# Reading an antibody interface on a DUF433 protein

The starting design is an antibody Fv modelled against a DUF433 domain-containing protein from Streptomyces, with its heavy-chain loops making most of the contact.

Target sequence: MKYIESKPGVASGHPVIKGTRIRVAHILKLRLDGLSLEEMREWYPWVPATHLRGAIDEALQHVDRPIHA

Starting design: VH: EVKLVESEGGLVQPGSSMKFSCTASGFIFEEYPFAWVRQVPGKGLEWVANIFPDGIRIDYLDSLKSRFIISRDNAKNILYLQMSSLKSEDTATYYCARHKVPNSFAYWGQGTTLTVSS VL: DIVMTQSQKFMSTSVGDRVSVTCKASQNINNKLAWYQQKPGQSPKALIYSASTRQSGVPDRFTGSGSGTDFTLTINNVQSEDLAYFCQQYYKKPLTFGGGTKLEIK

The predicted pose of the binder on its target:
């Protein structure tokens, strides 16, 4: 993945935004709570906008896969 | 559940220093910004400082910036407020608070009282 | 600095009443306004953010309205406790609070 990574010792191996300790699941929850990407950037100004958007897009593509028996 | 617990308050003399801690549980501490907010008895609330998740981006009320230091320990889930050169006007109840959206506060600690008595 | 004014410091009311607490900003703050409730001797509790969005777990008897400079917290079915209500702007720093409105229950 270009914007998502999983490493031992970072967030217990949960998917994070590449180069950070911020869980992708946390970012998705903030979107559900109504935070815009601009508002999230105020919390994480060191995270490039491309990485924030890219991680969300990659997560969506991961779940938007056909389920085959 | 989200829980914020401030350390014990105290009575100090003017010119003294004091450090408060706020211990957090029930959520992933390092993902959230925090603030200190104080309340002078019989008066309104006053925002003191914000600290962002990396511990580097920090905002202060300008009048307190030279005397107050906010910090955080993401490994221990503790927020700190170091106060120096204390004055009688610093007498207040101090709250730690977690943001809900940028700069609005969904969760507050129980509060801890600082009394600066001449 | 943005000054938040709650012109009514005290409001007399009775249990079961509907009351409106007002808050005026010294300049346009869009919808960047929060409301808090505080009982004597306790910490503030979040009620409303973004002017009208209830915090999770807050009963629907609390309604926030307004935008720009004029904001209202409407409280239906007032309870029997001494309570204070504070507004807060988060449009720009420094973050500032209203002086508070205390309900006096008859």
């Amino acid at each position: 993945m270009k914007y998502i990574e999983s490493k031992p010792g970072v967030a217990s191996g949960h998917p994070v935004i590449k180069g950070t300790r911020i869980r992708v699941a946390h970012i998705l929850k903030l979107r559900l709570d109504g935070l815009s990407l601009e508002e999230m950037r105020e919390w994480y100004p060191w995270v490039p906008a491309t990485h924030l958007r890219g991680a969300i897009d990659e997560a969506l593509q991961h779940v938007d896969r056909p389920i085959h028996a | 559940e989200v829980k914020l617990v401030e350390s014990e308050g105290g009575l100090v003399q003017p010119g003294s220093s004091m450090k408060f801690s706020c211990t957090a549980s029930g959520f992933i501490f390092e993902e959230y910004p925090f603030a200190w907010v104080r309340q002078v008895p019989g008066k309104g609330l006053e925002w003191v400082a914000n600290i962002f998740p990396d511990g580097i981006r920090i905002d202060y009320l300008d009048s307190l910036k030279s005397r107050f230091i906010i910090s955080r320990d993401n490994a221990k889930n503790i927020l700190y407020l170091q106060m120096s050169s204390l004055k009688s006007e610093d007498t207040a109840t101090y709250y730690c608070a977690r943001h809900k959206v940028p700069n609005s506060f969904a969760y507050w600690g129980q509060g801890t009282t600082l009394t600066v008595s001449s | 600095d943005i000054v938040m004014t709650q012109s009514q410091k005290f409001m007399s009311t009775s249990v079961g009443d509907r009351v409106s607490v007002t808050c005026k900003a010294s300049q346009n703050i869009n919808n960047k306004l929060a409301w808090y409730q505080q009982k004597p001797g306790q910490s503030p509790k979040a009620l409303i953010y973004s002017a009208s969005t209830r915090q999770s777990g807050v009963p629907d008897r609390f309604t926030g309205s307004g935008s720009g400079t004029d904001f209202t917290l409407t409280i239906n079915n007032v309870q029997s406790e001494d309570l204070a209500y504070f507004c807060q702007q988060y449009y720009k720093k420094p973050l500032t609070f209203g002086g508070g409105t205390k309900l006096e229950i008859k």

All structures and outcomes here are model predictions, untested by experiment. Numbering is sequential along each chain. Antibody residues are marked heavy or light, and each design is compared with the parent, the best one so far.

At the outset, heavy CDR-H1 meets target R21, R23 and H26, while CDR-H2 lies along target E42, W43, Y44 and W46. CDR-H3 reaches target D33, L35 and W43, and light K32 pairs with target E39.

## The loops around target W43

Q: Heavy E30 forms a salt bridge with target R21, and heavy P102 rests on target L35 and W43. Does heavy E30G+P102Y make a better or a worse binder?

A: A worse one, by prediction. The model cannot place it reliably. Losing a charge pair or crowding target W43 with a large ring could be responsible.

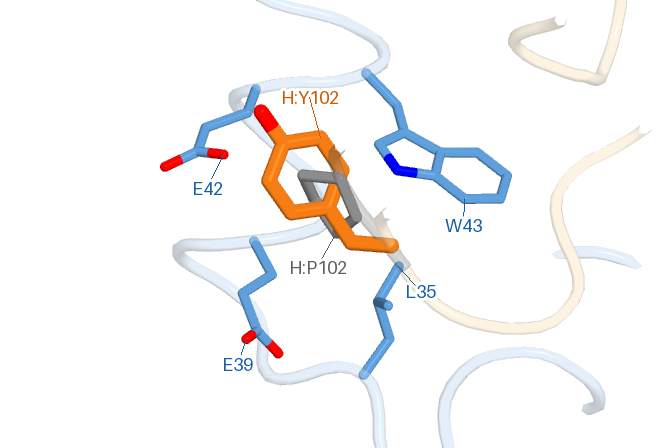
Heavy P102Y beside target L35, E39, E42 and W43, with the old side chain gray, the new one orange and the target blue. Only one of the repeated predictions is pictured each time, with dashes for its possible hydrogen bonds; some don't hold up in repeat predictions, and the text doesn't count them.

Q: Heavy P33 touches target W43, and heavy V101 touches target L35. Would heavy P33D+V101L bind better or worse than the parent?

A: Far worse, the model predicts, and no dependable pose emerges. Aspartate may be poorly suited to the face of a tryptophan, though the longer leucine could contribute.

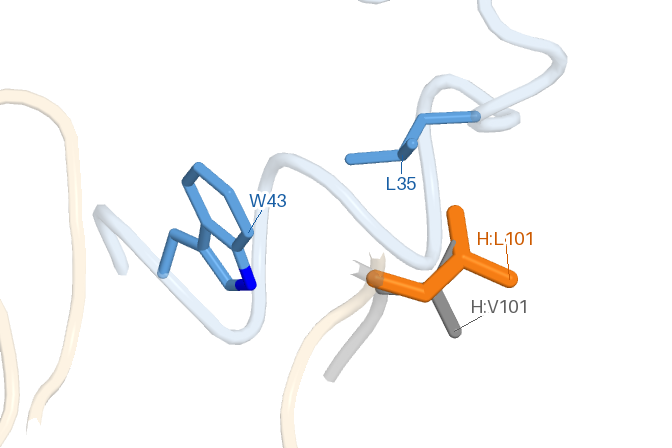
Heavy V101L, laid onto the parent's pose, near target L35 and W43.

Q: Heavy D54 leans on target W46, while heavy F105 has no lasting target contact. Would ordering heavy D54S+F105Y give me a better binder?

A: No, an equivalent one is expected. Serine still meets target W46 and the tyrosine makes no regular contact, suggesting that heavy 54 can do without its charge.

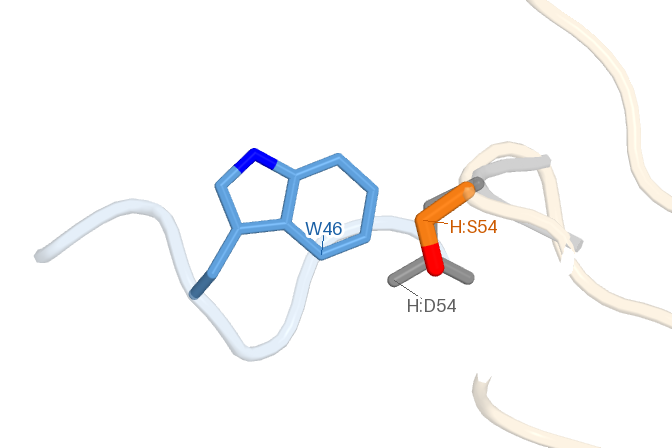
Heavy D54S beside target W46.

Q: Heavy F52 lies against target E42 and W43, and heavy F105 sits off the interface. What is the verdict on heavy F52Y+F105Y?

A: Beneficial in the model, so this becomes the parent. Heavy Y52 keeps both contacts, and light Y49 gains a hydrogen bond to the backbone of target D33. The previous design also carried heavy F105Y, which points toward heavy F52Y without isolating it. A ring with a polar tip may suit this mixed aromatic and acidic surface.

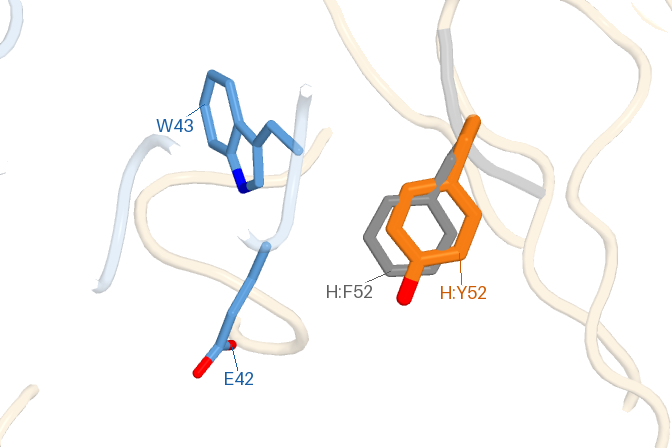
Heavy F52Y beside target E42 and W43.

## The charged flanks and their neighbours

Q: Heavy I28 contacts target R23, and heavy K100 forms a salt bridge with target D33. Which binds more strongly, heavy I28W+K100M or the parent?

A: Neither; the predictions look equivalent. The tryptophan spreads across target A11, H14 and R23, while methionine only grazes target L30, D33, L35 and W43. Added surface may offset the lost bridge, or neither may matter much.

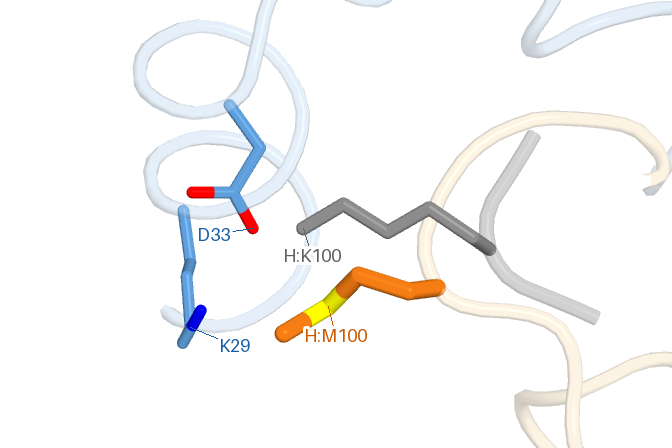
Heavy K100M near target K29 and D33.

Q: Heavy E30 pairs with target R21, and heavy Y52 covers target E42 and W43. Does heavy E30Q+Y52D leave binding intact?

A: No, predicted binding is badly impaired, with no trustworthy placement. Aspartate removes the ring and brings negative charge toward target E42, a likelier cause than the conservative glutamine swap.

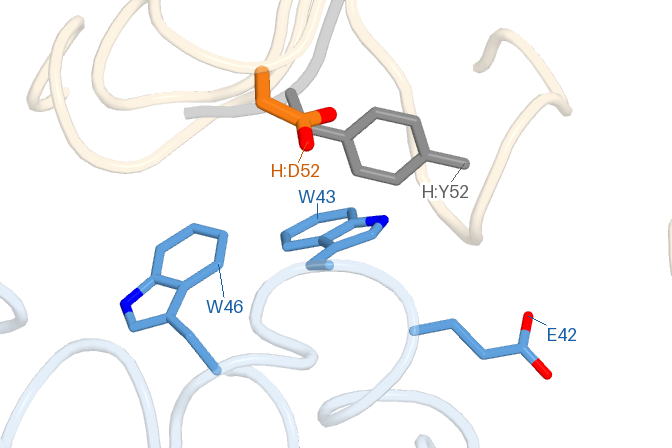
Heavy Y52D near target E42, W43 and W46.

Q: Heavy V101 rests on target L35, and light L95 has no consistent target contact. Could you assess heavy V101T + light L95V?

A: Predicted binding stays comparable. Threonine just brushes target L35 and W43, heavy P102 loses target W43, and the light valine remains off the interface. Threonine's valine-like shape may explain the tolerance.

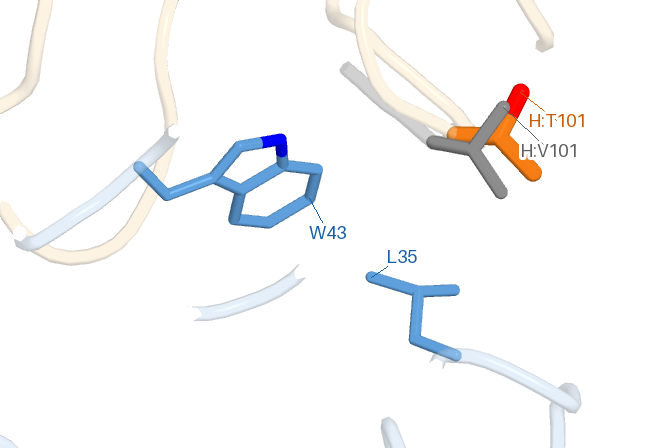
Heavy V101T near target L35 and W43.

Q: Heavy I28 touches target R23. Heavy E31 forms a salt bridge with that arginine and hydrogen bonds with target H26 and Y44. Would heavy I28K+E31K bind better or worse?

A: Far worse than the parent, by prediction. The pose becomes uncertain, plausibly because the lysines are repelled by the arginine-bearing patch.

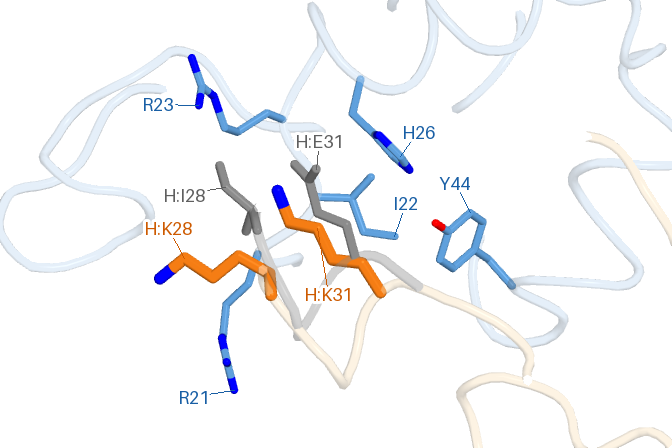
Heavy I28K+E31K near target R21, I22, R23, H26 and Y44.

## The aromatic stretch from target W43 to W46

Q: Heavy P53 nestles against target W43 and Y44, and heavy D54 against target W46. Would ordering heavy P53I+D54E improve on the parent?

A: No, a worse binder is expected. Isoleucine keeps proline's partners, but glutamate hardly reaches target W46, and heavy Y52 loses target W43. Despite new backbone hydrogen bonds elsewhere, the larger residues may unsettle the loop's fit.

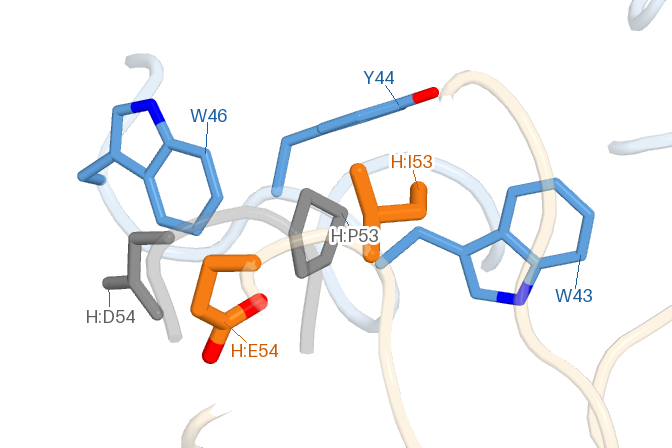
Heavy P53I+D54E beside target W43, Y44 and W46.

Q: Heavy E31 engages target R23, H26 and Y44, heavy Y32 touches target H26 and W43, and heavy D54 meets target W46. What is the verdict on heavy E31D+Y32V+D54E?

A: Strongly detrimental in the model, which finds no convincing pose. Losing the tyrosine ring could leave a gap, but the swaps cannot be judged separately.

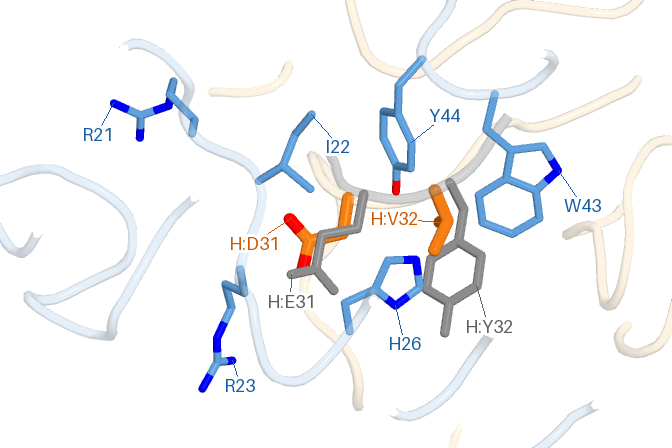
Heavy E31D+Y32V near target R21, R23, H26, W43 and Y44.

Q: Heavy P33 sits on target W43, and heavy D54 on target W46. How does heavy P33I+D54W rank against the parent?

A: The parent is predicted to bind far more strongly. The variant has no reliable placement, perhaps because it loses proline's backbone constraint or adds too much bulk.

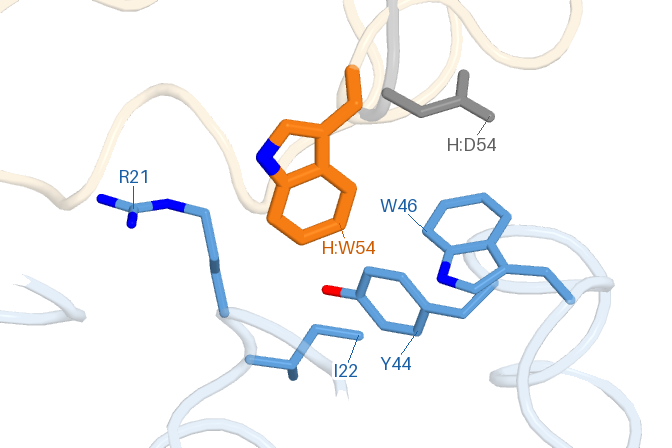
Heavy D54W, laid onto the parent's pose, near target R21, I22, Y44 and W46.

## CDR-H3 and the helix it faces

Q: Heavy K100 pairs with target D33, light Y49 bonds to that residue's backbone, and heavy V101 touches target L35. Does heavy K100D+V101F + light Y49D leave binding intact?

A: No, modelled binding suffers greatly. Phenylalanine reaches target D33, G34 and L35, but heavy D100 only skims target W43 and light D49 loses contact. Heavy P102 also leaves target E39, E42 and W43. Repulsion between the new acids and target D33 is a plausible cause.

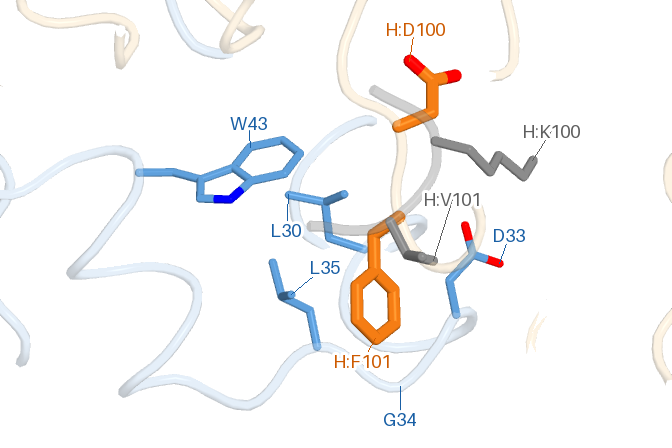
Heavy K100D+V101F near target L30, D33, G34, L35 and W43, with the parent laid onto the new pose.

Q: Heavy R57 grazes target P45, while heavy P102 contacts target L35, E39, E42 and W43. Does heavy R57K+P102T make a better or a worse binder?

A: A better one, by prediction, and it becomes the parent. Threonine hydrogen bonds to target W43, lysine brushes target E42, and heavy V101 gains target D33. Heavy E31 and Y32 give up some contacts. The new bond may outweigh these losses, though the lysine could share the credit.

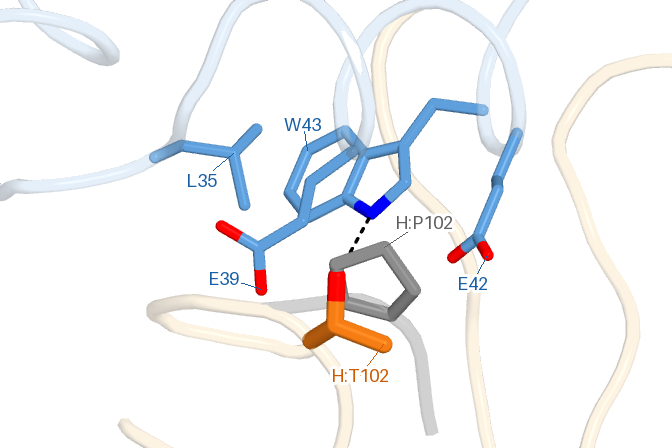
Heavy P102T near target L35, E39, E42 and W43.

## Across CDR-H1, CDR-H2 and CDR-H3

Q: Heavy E30 and E31 form salt bridges with target R21 and R23, respectively. Would heavy E30T+E31D bind better or worse?

A: Neither; the prediction is about the same. Both bridges disappear, while aspartate keeps the contact with target H26 and the backbone hydrogen bond to target Y44. These charge pairs therefore appear dispensable in this parent.

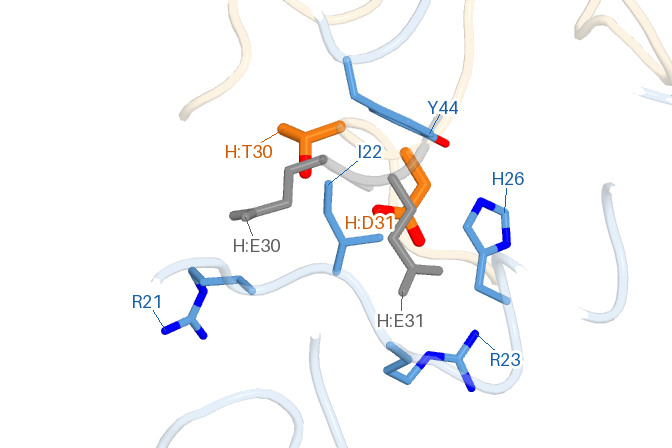
Heavy E30T+E31D near target R21, R23, H26 and Y44.

Q: Heavy Y52 lies on target E42 and W43, and heavy T102 hydrogen bonds to target W43. Would ordering heavy Y52K+T102I give me a better binder?

A: No, a worse one is predicted. Lysine bonds to the backbone of target E42 and touches target W43 and P45. Isoleucine meets target E42 and W43 but has no hydroxyl, and heavy P53 and H99 lose target W43. These new contacts apparently cannot replace the ring and threonine's bond.

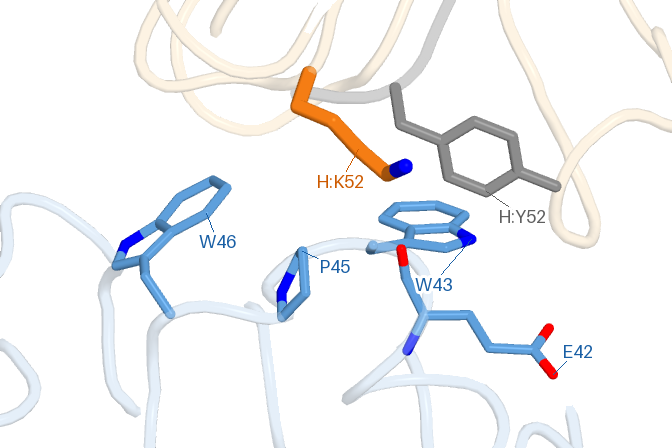
Heavy Y52K near target E42, W43, P45 and W46.

Q: Heavy E31 engages target R23, H26 and Y44, heavy D54 touches target W46, and heavy I56 has no stable target contact. What is the verdict on heavy E31D+D54S+I56S?

A: Beneficial in the model, making it the new parent. Heavy D31 keeps target H26 and Y44 but releases target R23, heavy S54 retains target W46, and heavy S56 stays off the interface. The contacts do not explain the gain.

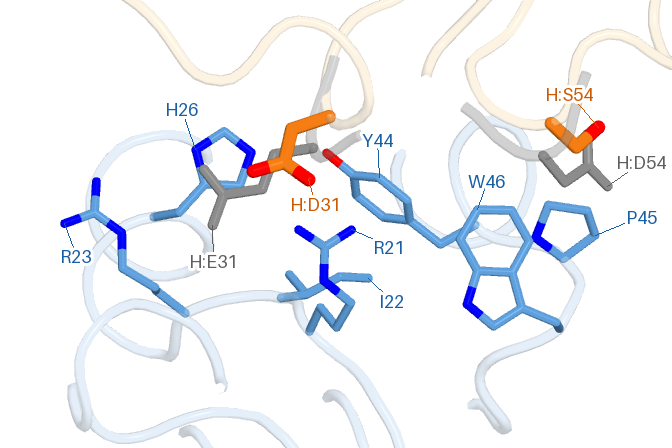
Heavy E31D+D54S near target R21, R23, H26, Y44 and W46.

## What the target asks of a binder

This last design is the best overall, carrying heavy E31D+F52Y+D54S+I56S+R57K+P102T+F105Y. It is predicted to bind far better than the start, with moderate confidence in the interface.

Final design: VH: EVKLVESEGGLVQPGSSMKFSCTASGFIFEDYPFAWVRQVPGKGLEWVANIYPSGSKIDYLDSLKSRFIISRDNAKNILYLQMSSLKSEDTATYYCARHKVTNSYAYWGQGTTLTVSS VL: DIVMTQSQKFMSTSVGDRVSVTCKASQNINNKLAWYQQKPGQSPKALIYSASTRQSGVPDRFTGSGSGTDFTLTINNVQSEDLAYFCQQYYKKPLTFGGGTKLEIK

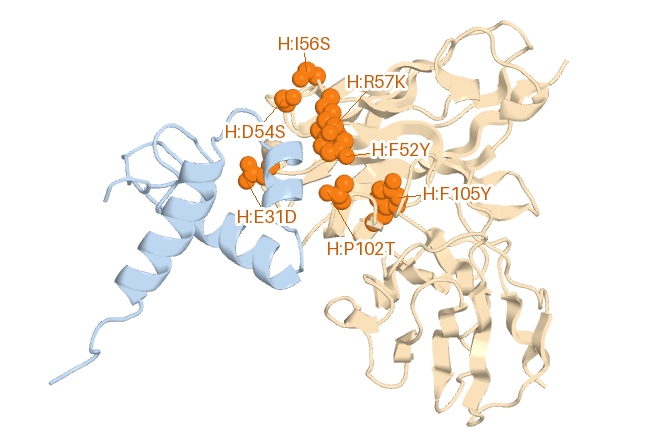
The final complex, with the target pale blue, the binder pale orange and the changed side chains as orange spheres.

The predictions favor a close fit around target W43: prolines at heavy 33 and 53, tyrosine at heavy 52, and a small hydrogen-bonding threonine at heavy 102. They also favor tyrosine at heavy 32 against target H26, a short residue at heavy 54 beside target W46, and valine or threonine at heavy 101 by target L35.

On the flanks, an acid at heavy 31 suits the site by target H26 and Y44, and heavy K100 and light Y49 suit target D33. The individual salt bridges appear replaceable.

The models disfavor designs with lysines facing target R23, acids near target D33 or E42, or larger residues at heavy 54 and 101 or bulky ones at heavy 102. Because every design combines swaps, these preferences remain inferences.